# Fitting a nanobody to a PqqD family protein

How can a binder cover oily side chains without stranding the polar groups between them? That is the problem posed by this site on a PqqD family protein from the PVC group, where valines, leucines, a methionine and aromatic rings mingle with amides and a glutamate. Burying hydrocarbon is generally favorable, but a polar group that gives up water needs another hydrogen-bond partner.

The binder is a 121-residue nanobody with three binding loops, CDR1, CDR2 and CDR3. All structures and effects on binding here come from a computer model's view of the interface, and none is measured.

Target sequence: MRGRYFVTEKDPRYRRAASAVKRSVAGEVFLVPVTNGVADVMSLYVLNPTAEVIWDLLEEPRSLNEICEHIRQVTGEAGAHVREDCCNFLNQLEELGLVERA

Starting nanobody: QVQLVESGGGLVQAGGSLRLSCAASGYGFRILAMGWFRQAPGKEREGVAAMNWIDGSTLYADSVKGRFTISRDKGKNTVYLQMDSLKPEDTATYYCAANTASSRNIHRIHWGQGTQVTVSS

Structure prediction before any mutation:
Amino acid sequence: MRGRYFVTEKDPRYRRAASAVKRSVAGEVFLVPVTNGVADVMSLYVLNPTAEVIWDLLEEPRSLNEICEHIRQVTGEAGAHVREDCCNFLNQLEELGLVERA
Amino acid sequence: QVQLVESGGGLVQAGGSLRLSCAASGYGFRILAMGWFRQAPGKEREGVAAMNWIDGSTLYADSVKGRFTISRDKGKNTVYLQMDSLKPEDTATYYCAANTASSRNIHRIHWGQGTQVTVSS
């Protein structure tokens, strides 16, 4: 007898979890969290090109595979390191409370 | 990879002044913010002053406003804390902190080893 469907963690979905303002200053892109109307000076986050693309894609919920595929298309990279890089930045964003599993 | 070195602490009488310095060294990082925290014996560490490295804006704890001034030398990756009108309650170990980023990290906090400030009455 089969139980419930297996729950897979291989293609998790993500969404933005906190209000943050994306700002561009001198060619650099930052996230500034907006929490209770106070910006904490020690809570700035720089978005490198990969992290910025991920953040922009998460304007709507996306799966890890969707994110990686878009990054491959934009960069021309086809290696397994794309998934590793995406996971790295998603984990950092999740740890900071900026992104969550959807 | 990032090292913060504080200096400028010491013993001073109430009403006196001290200037703390903190230099960030290393490679492969950028500074997003730097600031000062302090901890007195038996108390929790508290924020004193911080500076946004990108736009230069500052934030101070209410207990030090008007007496302490944070400033920087961008070329030296150095932040300063000018402490005037010192009070015995300012006695603490003062820690420098830096928020940095690199190609792999969008945010990382680093701490200095601390410098002692003692204000006698």

Numbering is sequential along each chain, not by an antibody scheme. Replacements are always in the nanobody, and each design is built on and compared with the best design so far.

## Design 1: R30K/N99Y

Problem. The starting nanobody has no reliable pose, so R30 in CDR1 and N99 in CDR3 have no known partners. True or false: R30K/N99Y strengthens predicted binding.

Solution. False; predicted binding gets weaker. The pose remains uncertain, leaving no contacts to explain why.

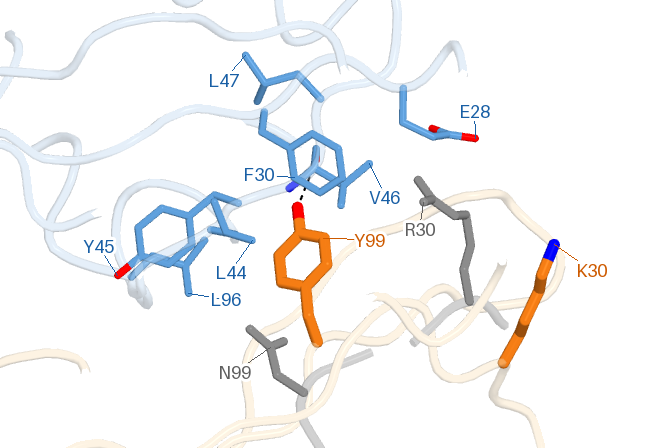
R30K/N99Y with target E28, F30, L44 and V46, showing old side chains in gray, new ones in orange and target residues in blue. Dashes in these pictures mark polar contacts in a single prediction; only those that persist from model to model count as bonds in the text.

## Design 2: N99D/R104F

Problem. N99D/R104F adds an acid and removes a base in CDR3, where contacts are still undefined. Does it hurt predicted binding?

Solution. Yes, it hurts. Again no dependable pose offers a reason, and the starting nanobody stays.

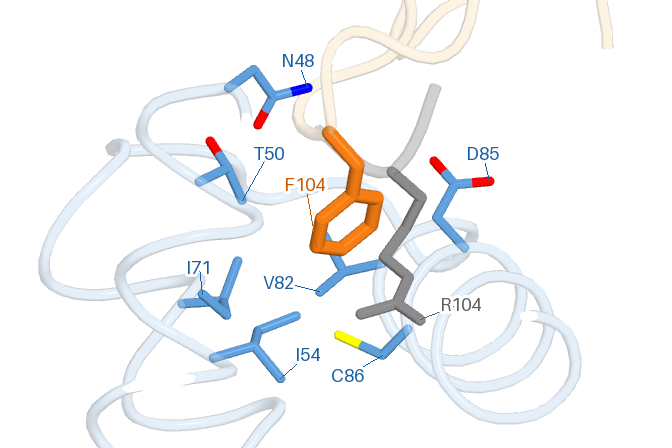
R104F near target N48, T50 and D85, with the old binder laid onto the new pose.

## Design 3: S103P/I106N

Problem. S103 and I106, both in CDR3, likewise have no assignable partners. Is the S103P/I106N variant predicted to be a stronger or weaker binder?

Solution. Much stronger, and both replacements carry forward. A defined pose appears, with N106 hydrogen-bonding to target Q92 and P103 making no lasting contact. Proline may stiffen the loop while asparagine supplies a polar partner, but their contributions cannot be separated.

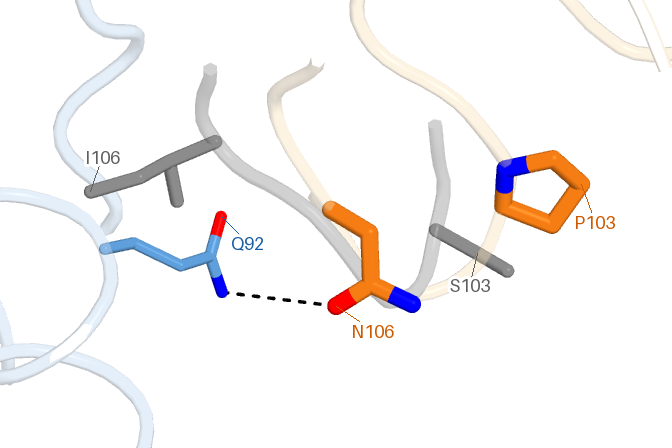
S103P/I106N with target Q92, the old binder laid onto the new pose.

## Design 4: I54Y/H107I

Problem. I54 in CDR2 rests against target V25 and F30. H107 in CDR3 contacts target Y45, V46 and L96, and hydrogen-bonds to the target's V46 backbone and Q92. Would I54Y/H107I tighten or loosen the modelled grip?

Solution. Loosen it greatly, and the pose becomes unreliable. Isoleucine cannot make histidine's side-chain hydrogen bonds, and tyrosine may crowd its neighbors; either could be responsible.

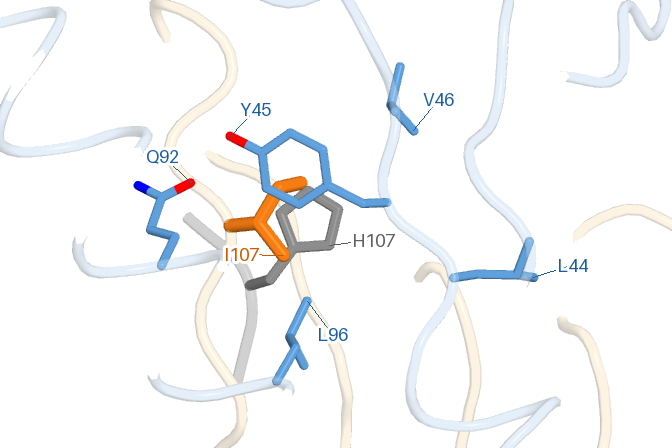
H107I with target L44, Y45, V46, Q92 and L96.

## Design 5: N105D

Problem. N105 in CDR3 hydrogen-bonds to the backbone of target V46. True or false: N105D improves predicted binding.

Solution. False; it is predicted to weaken. D105 has no stable contact. N106 picks up hydrogen bonds to the target's V46 backbone, but H107 loses its hold on that residue. Aspartate is charged and lacks asparagine's hydrogen-bond donor, so it probably suits this stretch of backbone less well.

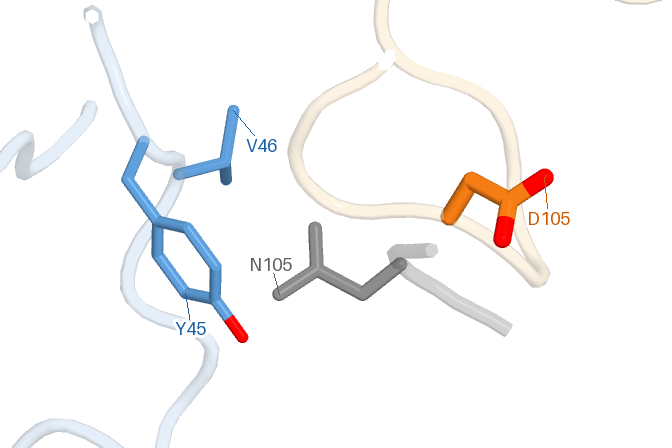
N105D with target Y45 and V46.

## Design 6: I54P/N99L

Problem. I54 lies against target V25 and F30, while N99 touches target M42 and hydrogen-bonds to the backbone of target M42 and L44. Does I54P/N99L hurt modelled binding?

Solution. Yes, badly, and no trustworthy pose remains. Leucine is about asparagine's size but has no amide to offer the backbone, and proline may also distort CDR2.

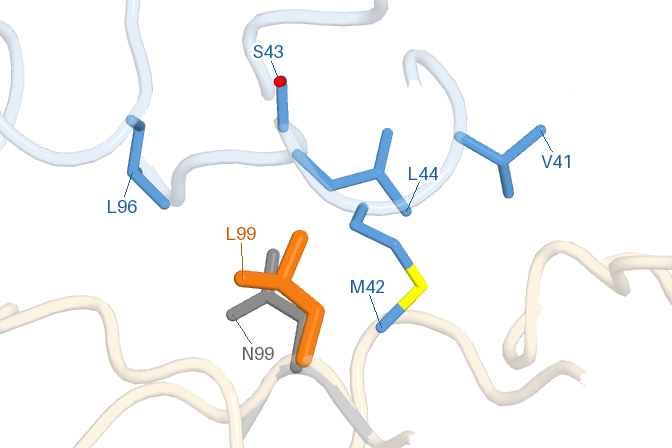
N99L with target M42, S43 and L44, the variant laid onto the earlier design's pose.

## Design 7: D55P

Problem. D55 in CDR2 forms a salt bridge with target R23. Should the D55P variant be a stronger or weaker binder?

Solution. Much weaker, by prediction. P55 finds no regular partner, I54 leaves target V25 and F30, and L59 leaves target T35. Beyond removing the charge pair, proline probably reshapes the loop.

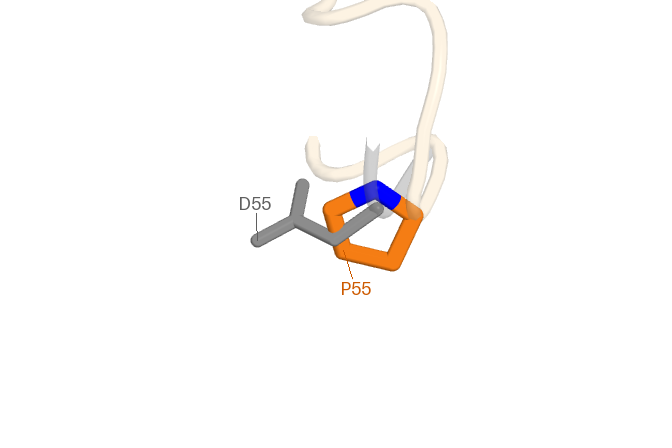
D55P, with the old binder laid onto the new pose and no target residue close enough to draw.

## Design 8: G35F/M51W

Problem. G35 in CDR1 just grazes target M42, as M51 in CDR2 does target V41. Would G35F/M51W tighten or loosen the predicted grip?

Solution. Loosen it sharply, leaving the pose uncertain. Light contact need not mean spare room: these large rings may crowd the interface or the nanobody's own fold.

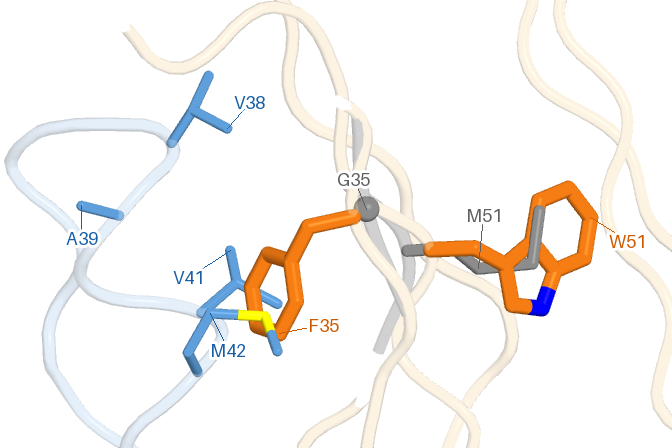
G35F/M51W with target V38, A39, V41 and M42, the variant laid onto the earlier design's pose.

## Design 9: I109L

Problem. I109 in CDR3 nestles against target M42 and L96. True or false: I109L strengthens computed binding.

Solution. False; computed binding is essentially unchanged, and I109 stays. L109 keeps only target M42. N105 loses its bond to target V46, while N106 gains contact with target Y45. These shifts may roughly cancel.

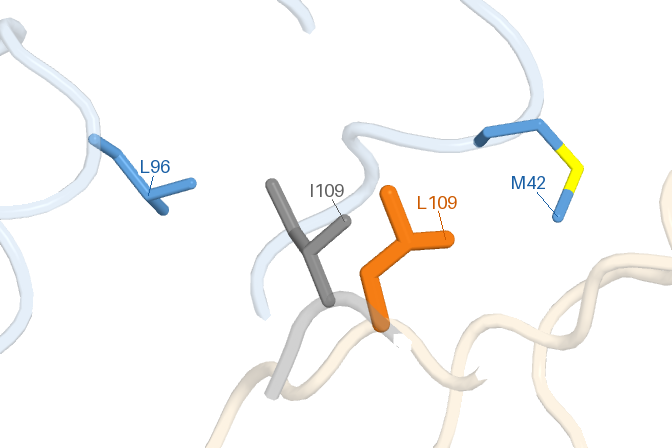
I109L with target M42 and L96.

## Design 10: R104N

Problem. R104 in CDR3 has no consistent contact with the target. Does R104N hurt predicted binding?

Solution. No, it helps, and this becomes the best design so far. N104 has no consistent partner either, so contacts do not explain the gain. A change in loop shape or charge is possible.

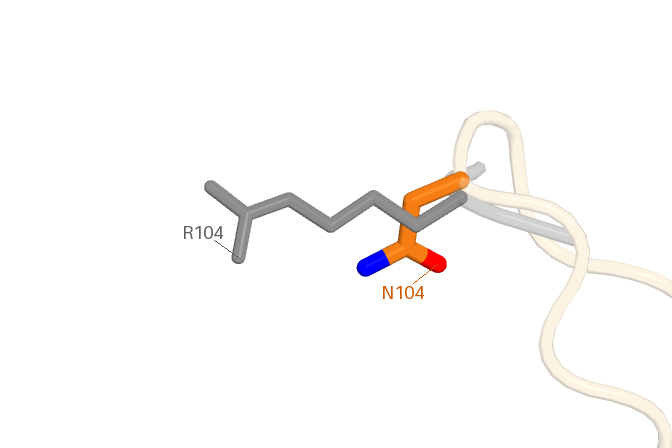
R104N, with no target residue close enough to draw.

## Design 11: L32W/I109M

Problem. L32 in CDR1 covers target L44 and V46, and I109 now leans on target L96. Is L32W/I109M expected to make a stronger or weaker binder?

Solution. Far weaker. W32 keeps the same partners and M109 switches to target M42, but N105, N106 and H107 lose hydrogen bonds to target V46 or Q92. The reshaped hydrophobic side chains may push CDR3 out of position.

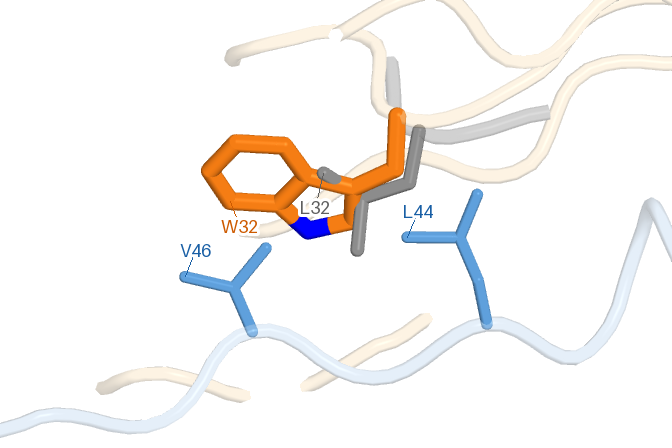
L32W with target L44 and V46.

## Design 12: A33V/H107L

Problem. A33 in CDR1 touches target M42. H107 sits against target Y45 and V46, hydrogen-bonding to the V46 backbone and, through its own backbone, to target Q92. Would A33V/H107L tighten or loosen the computed grip?

Solution. Loosen it greatly, with no dependable pose left. Leucine lacks histidine's polar ring, and valine may be too bulky for alanine's place.

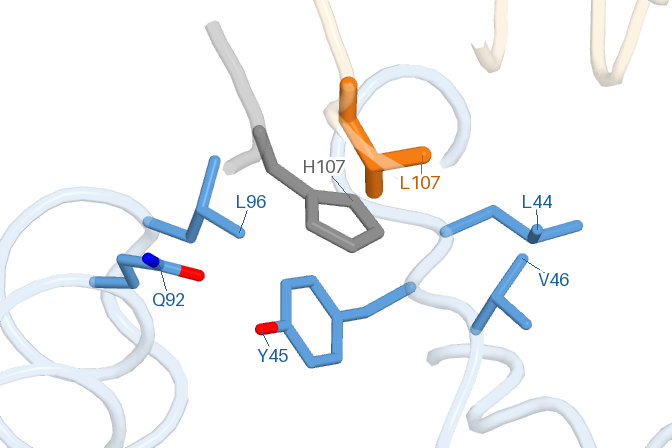
H107L with target L44, Y45, V46, Q92 and L96.

## Design 13: N105D

Problem. With N104 beside it, N105 still bonds to the backbone of target V46. True or false: N105D strengthens predicted binding in this setting.

Solution. False; predicted binding weakens again. D105 has no steady partner, and N106 moves from target Q92 to target Y45 and V46. The repeat supports a preference for the neutral amide, though design 9 suggests that losing this bond is not the whole explanation.

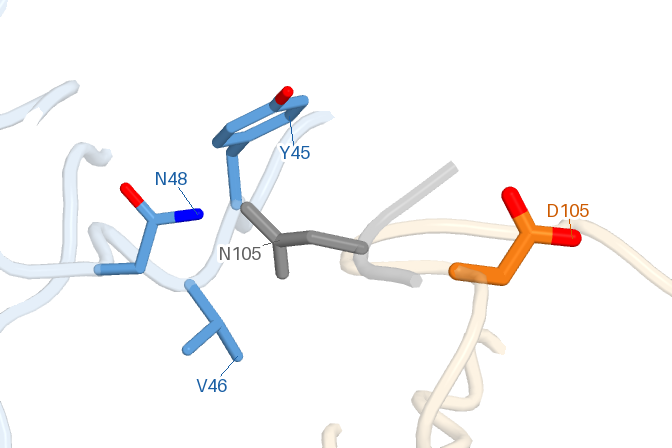
N105D with target Y45, V46 and N48.

## Design 14: A33P/I54K

Problem. A33 meets target M42, and I54 meets target V25 and F30. Does A33P/I54K hurt modelled binding?

Solution. Yes, severely. P33 reaches target V41, M42 and L44, while K54 trades hydrophobic packing for a salt bridge with target E28. An exposed charge pair may repay little of that loss, and proline may strain CDR1.

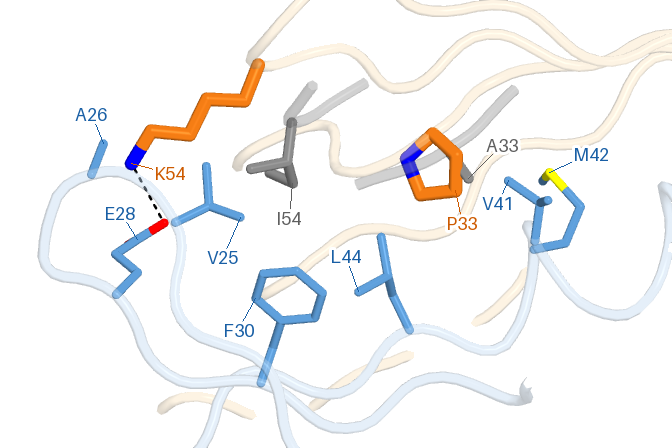
A33P/I54K with target V25, E28, F30, V41, M42 and L44.

## Design 15: L32F/N106V

Problem. L32 contacts target L44 and V46, and N106 hydrogen-bonds to target Q92. Is the L32F/N106V variant a stronger or weaker binder in the model?

Solution. Much weaker, although F32 adds target F30 and R108 gains a salt bridge with target E95. V106 only brushes target Q92, and N105 loses its bond to target V46. The lost hydrogen bonds may outweigh the gains, though neither replacement is tested alone.

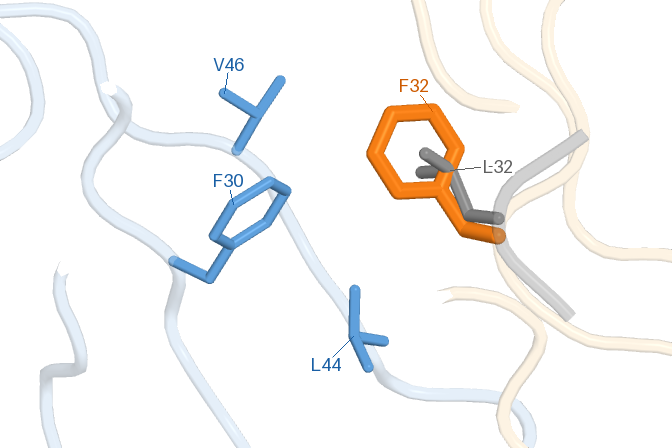
L32F with target F30, L44 and V46.

## Design 16: N99L/H107M

Problem. N99 bonds to the target backbone at M42 and L44, and H107 does so at V46. Would N99L/H107M tighten or loosen the predicted grip?

Solution. Loosen it drastically, and the pose is no longer reliable. Both new side chains are nonpolar, which probably leaves the target's backbone groups without partners.

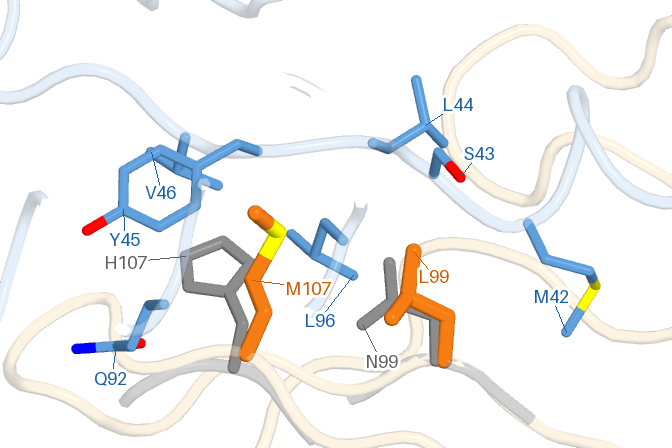
N99L/H107M with target M42, L44, Y45, V46 and Q92, the variant laid onto the earlier design's pose.

## Design 17: L32V/H107F

Problem. L32 spans target L44 and V46, while H107 lies against target Y45 and V46 and bonds to the latter's backbone. True or false: L32V/H107F strengthens predicted binding.

Solution. False; predicted binding gets far weaker. F107 preserves the packing and the main-chain bond to target Q92, but loses the bond to target V46. The shorter V32 reaches only target L44. A ring seems to keep the pose without replacing histidine's polarity, though valine may share the cost.

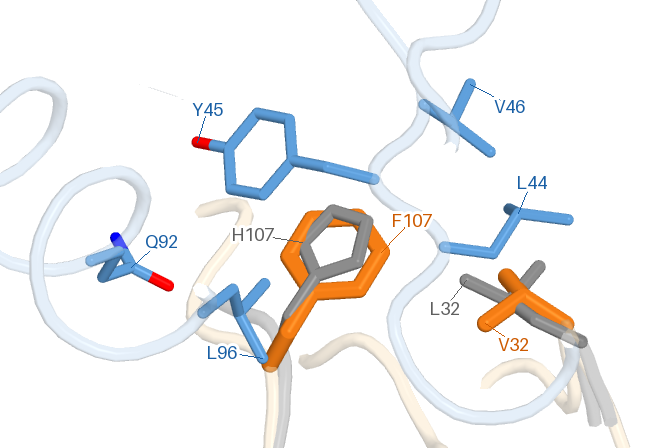
L32V/H107F with target L44, Y45, V46, Q92 and L96.

## Design 18: T58I/S102D

Problem. Neither T58 in CDR2 nor S102 in CDR3 keeps a contact with the target. Does T58I/S102D hurt predicted binding?

Solution. No, it helps, and both replacements are kept. Neither new side chain holds a contact, so the interface offers no direct explanation, and the credit cannot be divided.

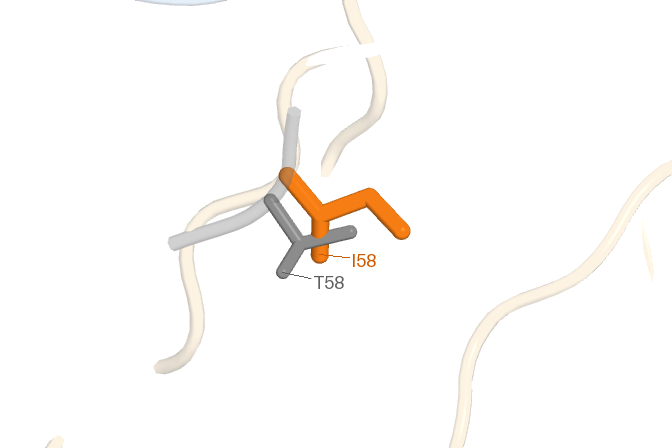
T58I, with no target residue close enough to draw.

## What this target wants from a binder

Design 18 is the overall best, carrying T58I/S102D/S103P/R104N/I106N. Its interface is modelled with confidence, and it is predicted to bind far better than the starting nanobody.

Final nanobody: QVQLVESGGGLVQAGGSLRLSCAASGYGFRILAMGWFRQAPGKEREGVAAMNWIDGSILYADSVKGRFTISRDKGKNTVYLQMDSLKPEDTATYYCAANTADPNNNHRIHWGQGTQVTVSS

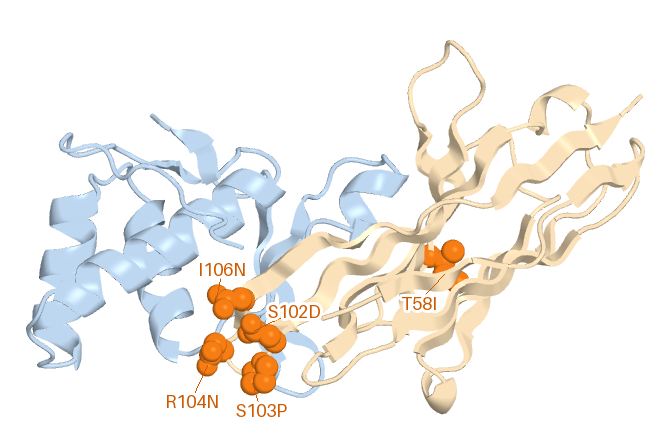
The whole final complex, with the target pale blue, the binder pale orange and side chains that differ from the start as orange spheres.

The predictions favor uncharged polar side chains at the CDR3 contacts. N99 bonds to the target backbone at M42 and L44, N105 and H107 bond to it at V46, and N106 pairs with target N88 and Q92. H107 also lays its ring against target Y45.

Around these, they favor hydrophobic residues that fit closely: L32 on target L44 and V46, I54 on target F30, L59 on target N36 through V38 and V41, and I109, or leucine, near target M42 and L96. The small A33 and A50 and the framework's F37 surround target M42, while R30 supplies a positive charge for target E28.

The predictions disfavor aspartate at binder position 105 and proline at 55. Nonpolar side chains at 99, 106 or 107, added bulk at 32, 33, 35 or 51, and tyrosine, proline or lysine at 54 also fare poorly, though only paired replacements test them. Extra contacts are no guarantee of improvement, and positions without steady contacts deserve attention: of the five retained replacements, only I106N holds the target directly.